A tryptophan on a loop of the target, a redoxin domain-containing protein from Bacteroidota, was the landmark of this site. It lay beside a hydrophobic patch of proline and leucine, bordered by lysines and an arginine.

Target sequence: MNTQQKAIPKSQAPALEVKLLNGDTWSLKKQNPDFFTMVIFYRGLHCPLFKKYLEKLNEIQGDLEFKGVNVIAISMDPEVRARKSKMDWNIENVNLGCEMDAETAAKWGLYLSESISPSETPLFSEPGLFLVKPDNELYYANVSSNPWGRPFLPSFVQLMDFLKSSNYPARGEVVQL

The starting design was a 68-residue minibinder: QSLLERLEEEMLEEELEQLMEDFMDIQMEFRQANENGNGQYSPDELEEVLMFYVFEMQSVIRRLRRFQ

Backbone model:
Amino acid sequence: MNTQQKAIPKSQAPALEVKLLNGDTWSLKKQNPDFFTMVIFYRGLHCPLFKKYLEKLNEIQGDLEFKGVNVIAISMDPEVRARKSKMDWNIENVNLGCEMDAETAAKWGLYLSESISPSETPLFSEPGLFLVKPDNELYYANVSSNPWGRPFLPSFVQLMDFLKSSNYPARGEVVQL
Amino acid sequence: QSLLERLEEEMLEEELEQLMEDFMDIQMEFRQANENGNGQYSPDELEEVLMFYVFEMQSVIRRLRRFQ
């Protein structure tokens, strides 16, 4: 099994280009945040847990932006499903990326699931949360094979001040033993 | 109790409050879907989510025990 292409802290983040709902292509490497780009990989329209999670993001995104953190939420959902999330969830301020392909999800180390119910797409990614520096260095990685145990987003607002003041380095950098 | 431990406790309490609010919102949505047959999600989908919230709240409560 080859696992060498996973997203590793202190390394350059894998390529990430996704479709936005306005038809533009969003590219991670072109982002220039003051501190981090926060990339949230969510499961898709089928999951009410992520409805609530992104509603909380919508509420606090301004606080993150004040700390220099720009946020995007990304799924493998086709555009029509991502647009339905935007319409039906209370998340008008959240930047959504859609149509991430399975190869990209795998390079980011996301787990993939096949559908087990009619509400799910045939294949979708399980959750991830990453912080990426302006120079495309990966700083933080959290990946789960399941929908529970998502990082509590308000904690990141408080954490940003600490990280800036302490200059705390990225951890988890060792890839080969 | 150190300052860092106090900040951790405060964030865990805030997380528990948010989980409880979300649980109650989803429980209301579940009742509407189950009783009226309408809504964005099926009763089965919402019931699964409610169980995930229960597990998450239990986890936070266990972590809070360290500050007792």

The binder's first helix ran past target Lys51, Lys52, Lys56 and Phe152. Its connecting loop reached target His46 and Trp89, and its second helix covered target Pro48, Leu49 and the landmark Trp148. All structures and binding effects described here were computed, and only experiments could confirm them. Each mutant carried substitutions in the binder and was compared with its parent, the best design so far, called the incumbent.

## Mutant 1: positions 15 and 52

Glu15Asp with Phe52Asn was predicted to impair binding severely, and no reliable complex emerged. Glu15 had rested on target Phe152, and Phe52 on target Leu49, Pro147 and Trp148. A small, polar asparagine probably suited that hydrophobic surface poorly, although the two substitutions were not separated.

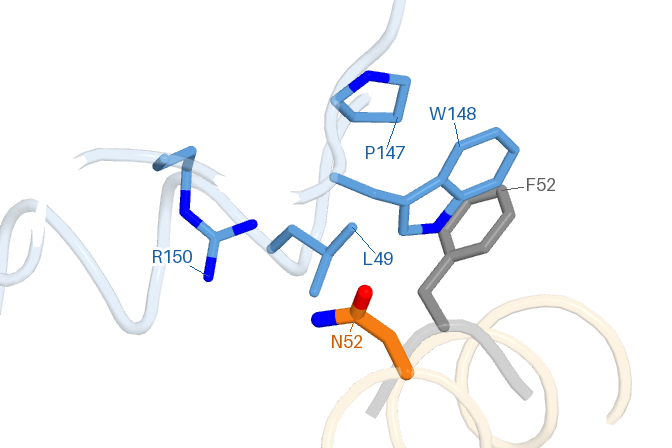
Phe52Asn near target Leu49, Pro147 and Trp148, with the old side chain gray, the new one orange and target residues blue. These views use one predicted model apiece and draw its polar contacts as dashes; a bond that most other predictions lack is treated as absent in the text.

## Mutant 2: positions 40, 41, 52 and 56

Predicted binding was reduced by Gln40Leu, Tyr41His, Phe52Met and Glu56Gln. The binder's loop lost its hydrogen bonds to target Leu45, Lys51 and Trp89, and Gln56 offered target Arg150 a hydrogen bond in place of a salt bridge. Met52 kept the phenylalanine's partners. Any of these changes could have contributed.

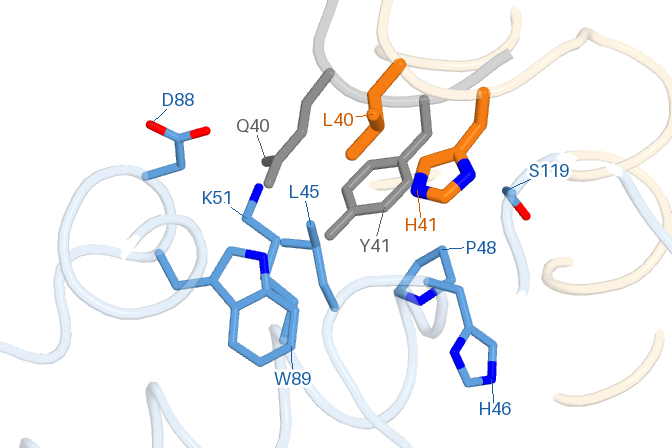
Tyr41His and Gln40Leu beside target His46, Pro48, Lys51 and Trp89.

## Mutant 3: position 18

Gln18Arg alone greatly reduced predicted binding. This first-helix glutamine had hydrogen-bonded to target Lys56 and lain against target Phe152, whereas the mutant could not be placed with confidence. A longer, positive side chain next to a lysine plausibly caused repulsion.

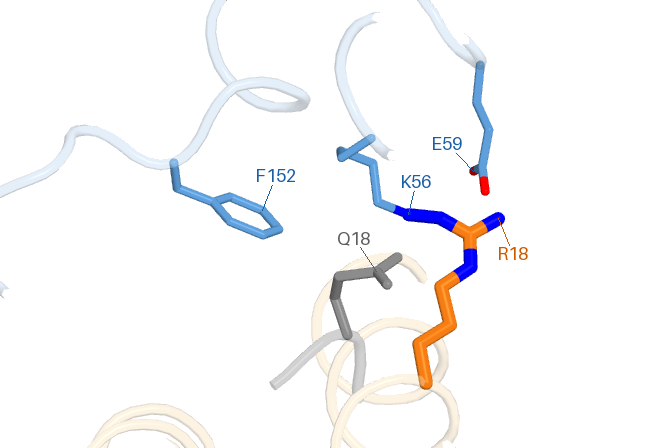
Gln18Arg with target Lys56, Glu59 and Phe152.

## Mutant 4: positions 25 and 46

With Asp25His and Leu46Ala, predicted binding was sharply reduced, and the binding geometry became uncertain. Asp25 had formed a salt bridge with target Lys52, while Leu46 had covered part of target Pro48. The loss of charge, of hydrophobic bulk or of both may have been responsible.

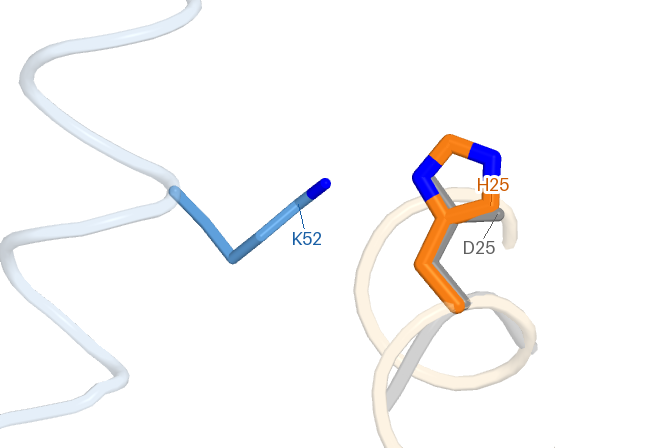
Asp25His near target Lys52, with the mutant overlaid on the incumbent's pose.

## Mutant 5: positions 27 and 34

Gln27Arg and Asn34Arg were predicted to improve binding. Neither first-helix position touched the target consistently, before or after. Binder Phe55, on the other helix, now settled against target Trp148, but the contacts did not reveal how the substitutions helped. Both arginines were carried forward in the new incumbent.

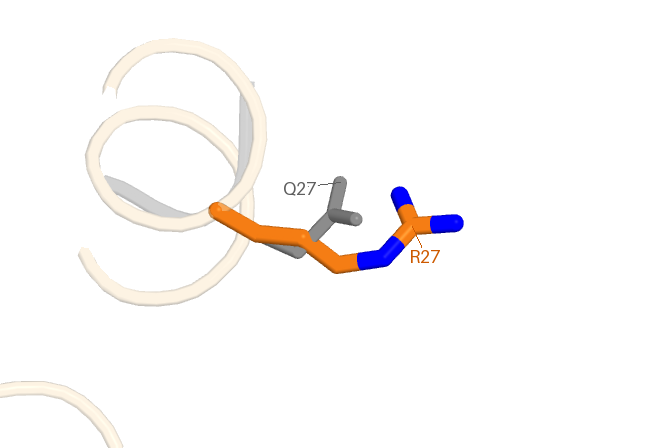
Gln27Arg, with no target residue near enough to be drawn.

## Mutant 6: positions 40, 45, 49 and 55

The combination of Gln40Leu, Glu45Gln, Val49Leu and Phe55Gln reduced predicted binding. Binder positions 45 and 49 kept their partners, and Leu40 met target Leu45. However, neither Gln55 nor Glu56 lay steadily against target Trp148, which made uncovering that ring a possible cause.

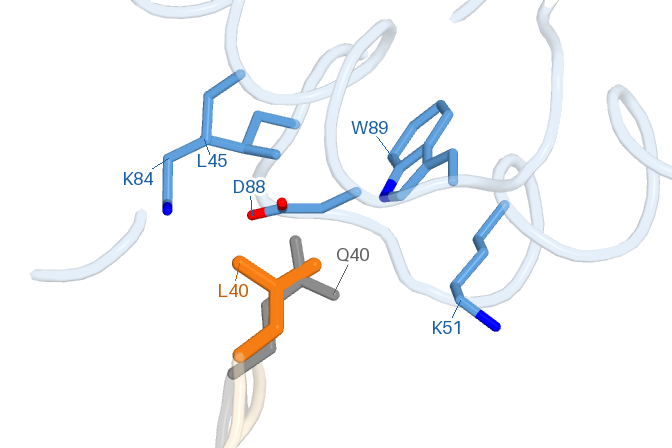
Gln40Leu among target Leu45, Lys51, Asp88 and Trp89.

## Mutant 7: position 45

Glu45Asp was predicted to impair binding greatly. Shorter by a methylene group, this second-helix side chain no longer hydrogen-bonded to target Ser119. Binder Tyr41 also lost its hold on target Leu45, His46 and Trp89, suggesting that in this background the shortening disturbed the neighboring loop.

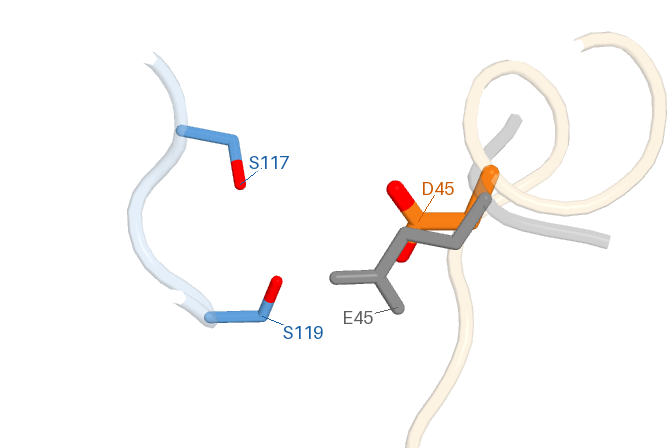
Glu45Asp opposite target Ser117 and Ser119.

## Mutant 8: positions 25, 41, 52 and 55

Asp25Glu, Tyr41Asp, Phe52Tyr and Phe55Gln left predicted binding much reduced, with no dependable bound arrangement. The set removed aromatic rings that had faced target Pro48 and Trp148, added a hydroxyl near target Leu49 and lengthened the acid paired with target Lys52. Lost hydrophobic contact was a likely cause, though no substitution could be singled out.

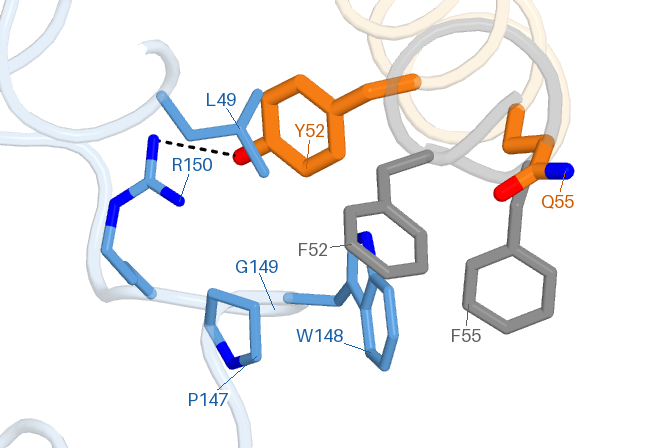
Phe52Tyr and Phe55Gln near target Leu49, Pro147 and Trp148.

## Mutant 9: positions 40, 41, 45 and 56

A large reduction in predicted binding followed Gln40Glu, Tyr41Arg, Glu45Val and Glu56Ile. No trustworthy complex was obtained, so any explanation rested on chemistry. Valine and isoleucine could not replace the glutamates' polar bonds to target Ser119 and Arg150, and Arg41 would have brought positive charge near target Lys51.

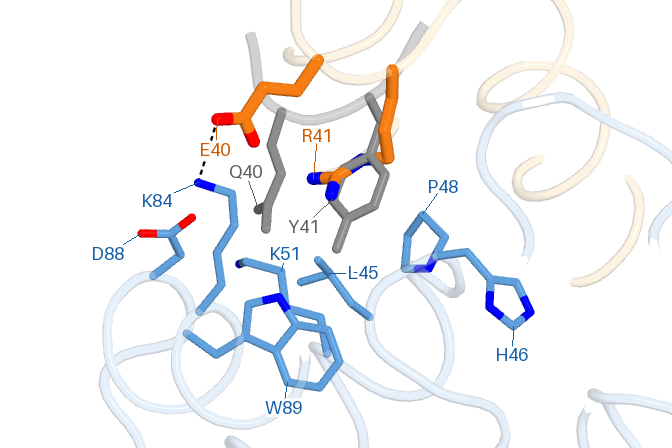
Tyr41Arg and Gln40Glu with target Pro48, Lys51, Asp88 and Trp89.

## Mutant 10: position 52

Phe52Leu left predicted binding essentially unchanged, and the incumbent was retained. Leucine still touched target Leu49 and Trp148, though it gave up target Pro147. Hydrophobic bulk apparently mattered more here than aromaticity.

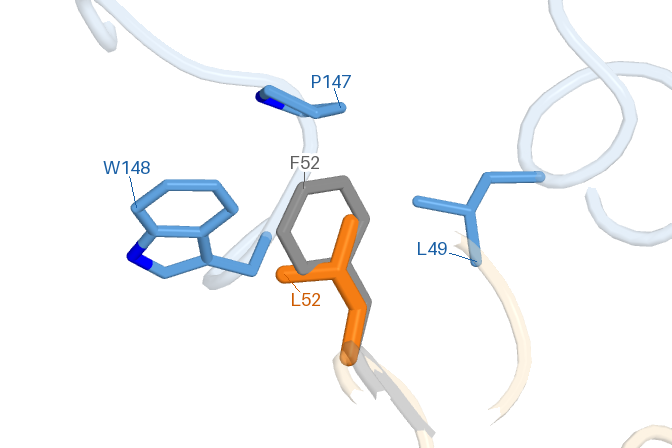
Phe52Leu beside target Leu49, Pro147 and Trp148.

## Mutant 11: position 41

Tyr41His on its own reduced predicted binding. Histidine stayed on target Pro48 but lost the tyrosine's contacts with target Leu45, His46 and Trp89. The salt bridge from binder Glu29 to target Lys51 also disappeared. The smaller, more polar ring probably filled this pocket less well.

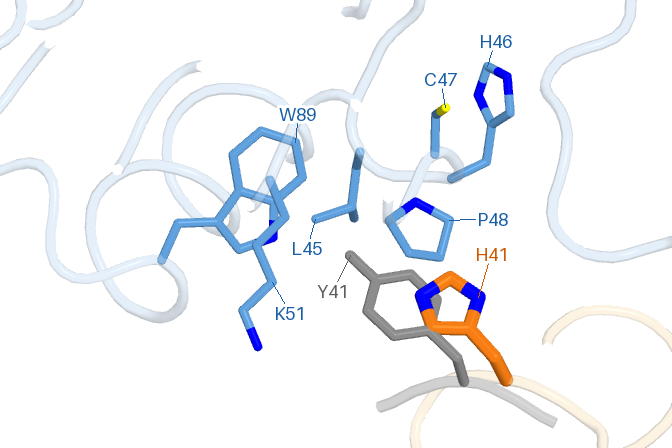
Tyr41His among target His46, Pro48, Lys51 and Trp89.

## Mutant 12: positions 14 and 41

Together, Glu14Asp and Tyr41Phe were predicted to impair binding. Phe41 lacked the tyrosine's hydrogen bonds but nestled against target His46, Cys47, Pro48 and Lys51. Asp14 still met target Phe152, yet nearby binder Met11 lost contact with target Phe152, Pro154 and Gln158. The cost may therefore have arisen along the first helix, although this pair could not settle the matter.

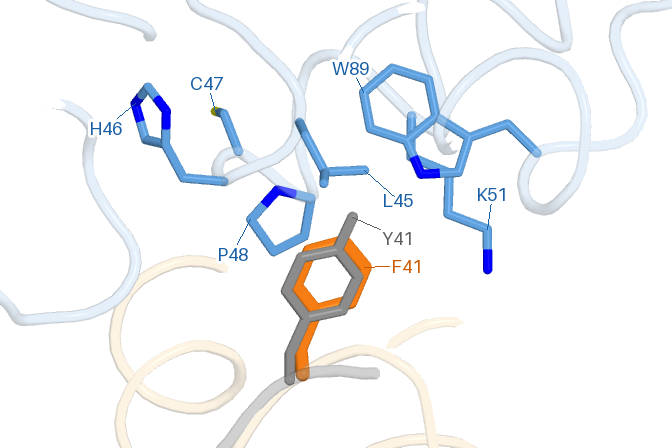
Tyr41Phe with target His46, Cys47, Pro48 and Lys51.

## Mutant 13: positions 4, 7, 45 and 49

Leu4Phe, Leu7Phe, Glu45Asp and Val49Ala improved predicted binding, and all four passed into the new incumbent. Where the leucines had made no lasting contact, Phe4 reached target Phe162 and Phe7 reached target Gln158. Binder Ala49 remained on target Pro48 and Leu49.

Asp45, so costly alone, now kept the hydrogen bond to target Ser119. Perhaps the smaller alanine, a helical turn away, let it approach more closely. No single substitution could be credited, but the effect of Glu45Asp appeared to depend on its surroundings.

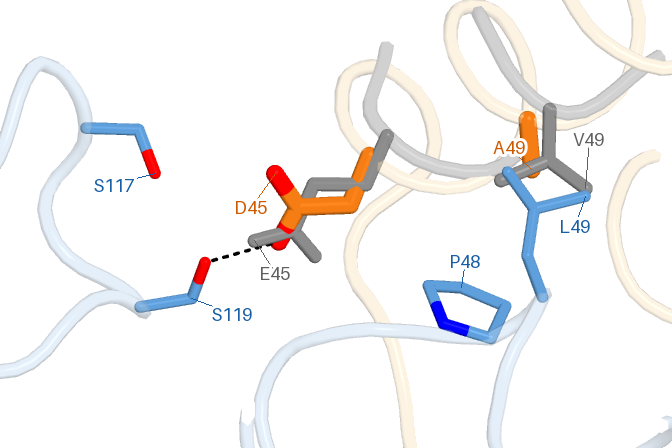
Val49Ala and Glu45Asp facing target Pro48, Leu49, Ser117 and Ser119.

## Mutant 14: positions 14, 15, 29 and 53

After Glu14Lys, Glu15Asp, Glu29Lys and Tyr53Arg, predicted binding was greatly reduced and the binder had no well-defined placement. Glu14 and Glu15 had touched target Phe152, Glu29 had paired with target Lys51, and Tyr53 had rested on target Leu49. Presenting positive charges to an already basic surface was a plausible cause.

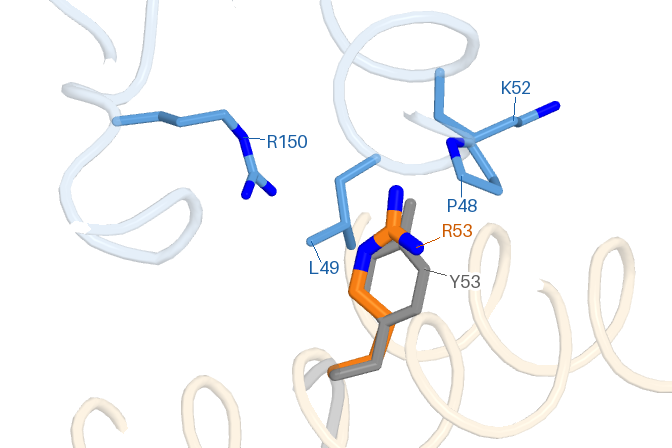
Tyr53Arg near target Leu49, Lys52 and Arg150, with the mutant overlaid on the incumbent's pose.

## Mutant 15: position 53

Tyr53Trp was predicted to impair binding severely. The tryptophan did not maintain the tyrosine's contact with target Leu49, and binder Glu48 came close to the like charge of target Glu120. The larger ring may have fitted poorly and shifted the second helix.

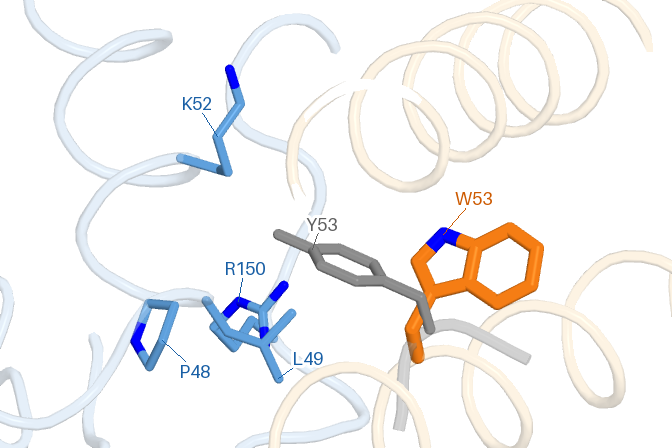
Tyr53Trp with target Pro48, Leu49, Lys52 and Arg150.

## Mutant 16: position 22

Asp22Val brought a large reduction in predicted binding. Both side chains lay against target Lys52, so the contacts alone did not explain it. Aspartate may have attracted the lysine even without a salt bridge, or the branched valine may have sat awkwardly in the first helix.

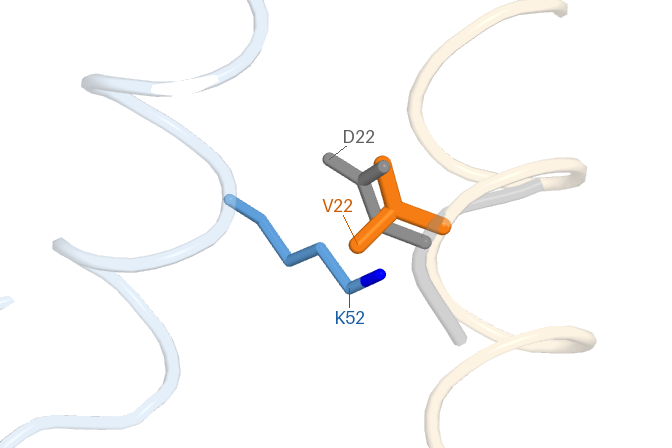
Asp22Val next to target Lys52.

## Mutant 17: position 41

Tyr41Phe, this time alone, improved predicted binding and was carried forward. The ring gave up its hydrogen bonds but fitted against target His46, Cys47, Pro48, Lys51 and Trp89. Binder Gln40 gained a hydrogen bond to the backbone of target Asp88, and Asp45 now touched target Pro48.

Broader packing seemingly outweighed the lost hydroxyl. This cast suspicion on Glu14Asp in mutant 12, although the background had also changed since then.

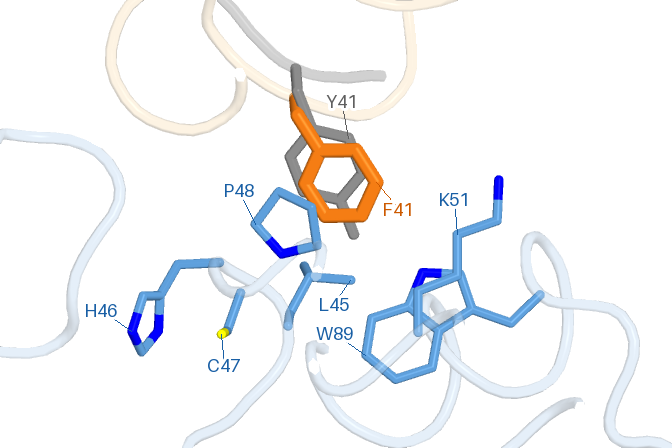
Tyr41Phe among target His46, Cys47, Pro48, Lys51 and Trp89.

## Mutant 18: position 57

With Met57Ile, predicted binding was about the same, and the incumbent stood. Neither side chain at this second-helix position engaged the target steadily, which was consistent with the neutral result.

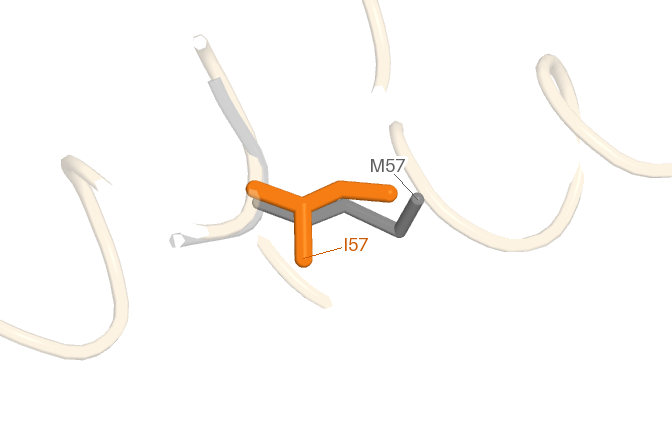
Met57Ile, with no target residue close enough to be shown.

## The resulting design

Mutant 17 was the best overall, with predicted binding greatly improved over the start and a confidently modelled interface. It carried Leu4Phe, Leu7Phe, Gln27Arg, Asn34Arg, Tyr41Phe, Glu45Asp and Val49Ala.

Final sequence: QSLFERFEEEMLEEELEQLMEDFMDIRMEFRQARENGNGQFSPDDLEEALMFYVFEMQSVIRRLRRFQ

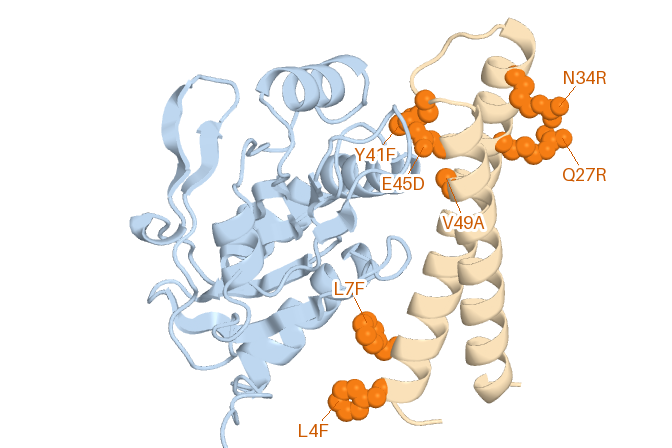
The whole final complex, with the target pale blue, the binder pale orange and side chains that differ from the start as orange spheres.

## What the target wanted

The predictions favored a hydrophobic center over target Pro48, Leu49 and Trp148. In the binder, this meant phenylalanine at 41, phenylalanine or leucine at 52, and tyrosine in preference to tryptophan at 53. Leu46 and Phe55 completed that surface and Phe7 extended it, although these were tested only in combinations. The contact made by Phe4 did not persist in the final model.

Around this center, the predictions favored acids facing the target's basic rim: binder Asp22 and Asp25 at target Lys52, Glu29 at target Lys51, and Glu56 at target Arg150. Neutral Gln18 suited target Lys56, with binder Glu14 and Glu15 resting on target Phe152. Binder position 45 appeared to need a hydrogen bond to target Ser119, which aspartate supplied only in designs that also carried Ala49, Phe4 and Phe7.

The changes to avoid, by these predictions, were positive charge facing the target's lysines, removal of the acid at binder position 22, and small polar replacements for the central aromatic rings. Added arginines were accommodated at binder positions 27 and 34, away from direct contact.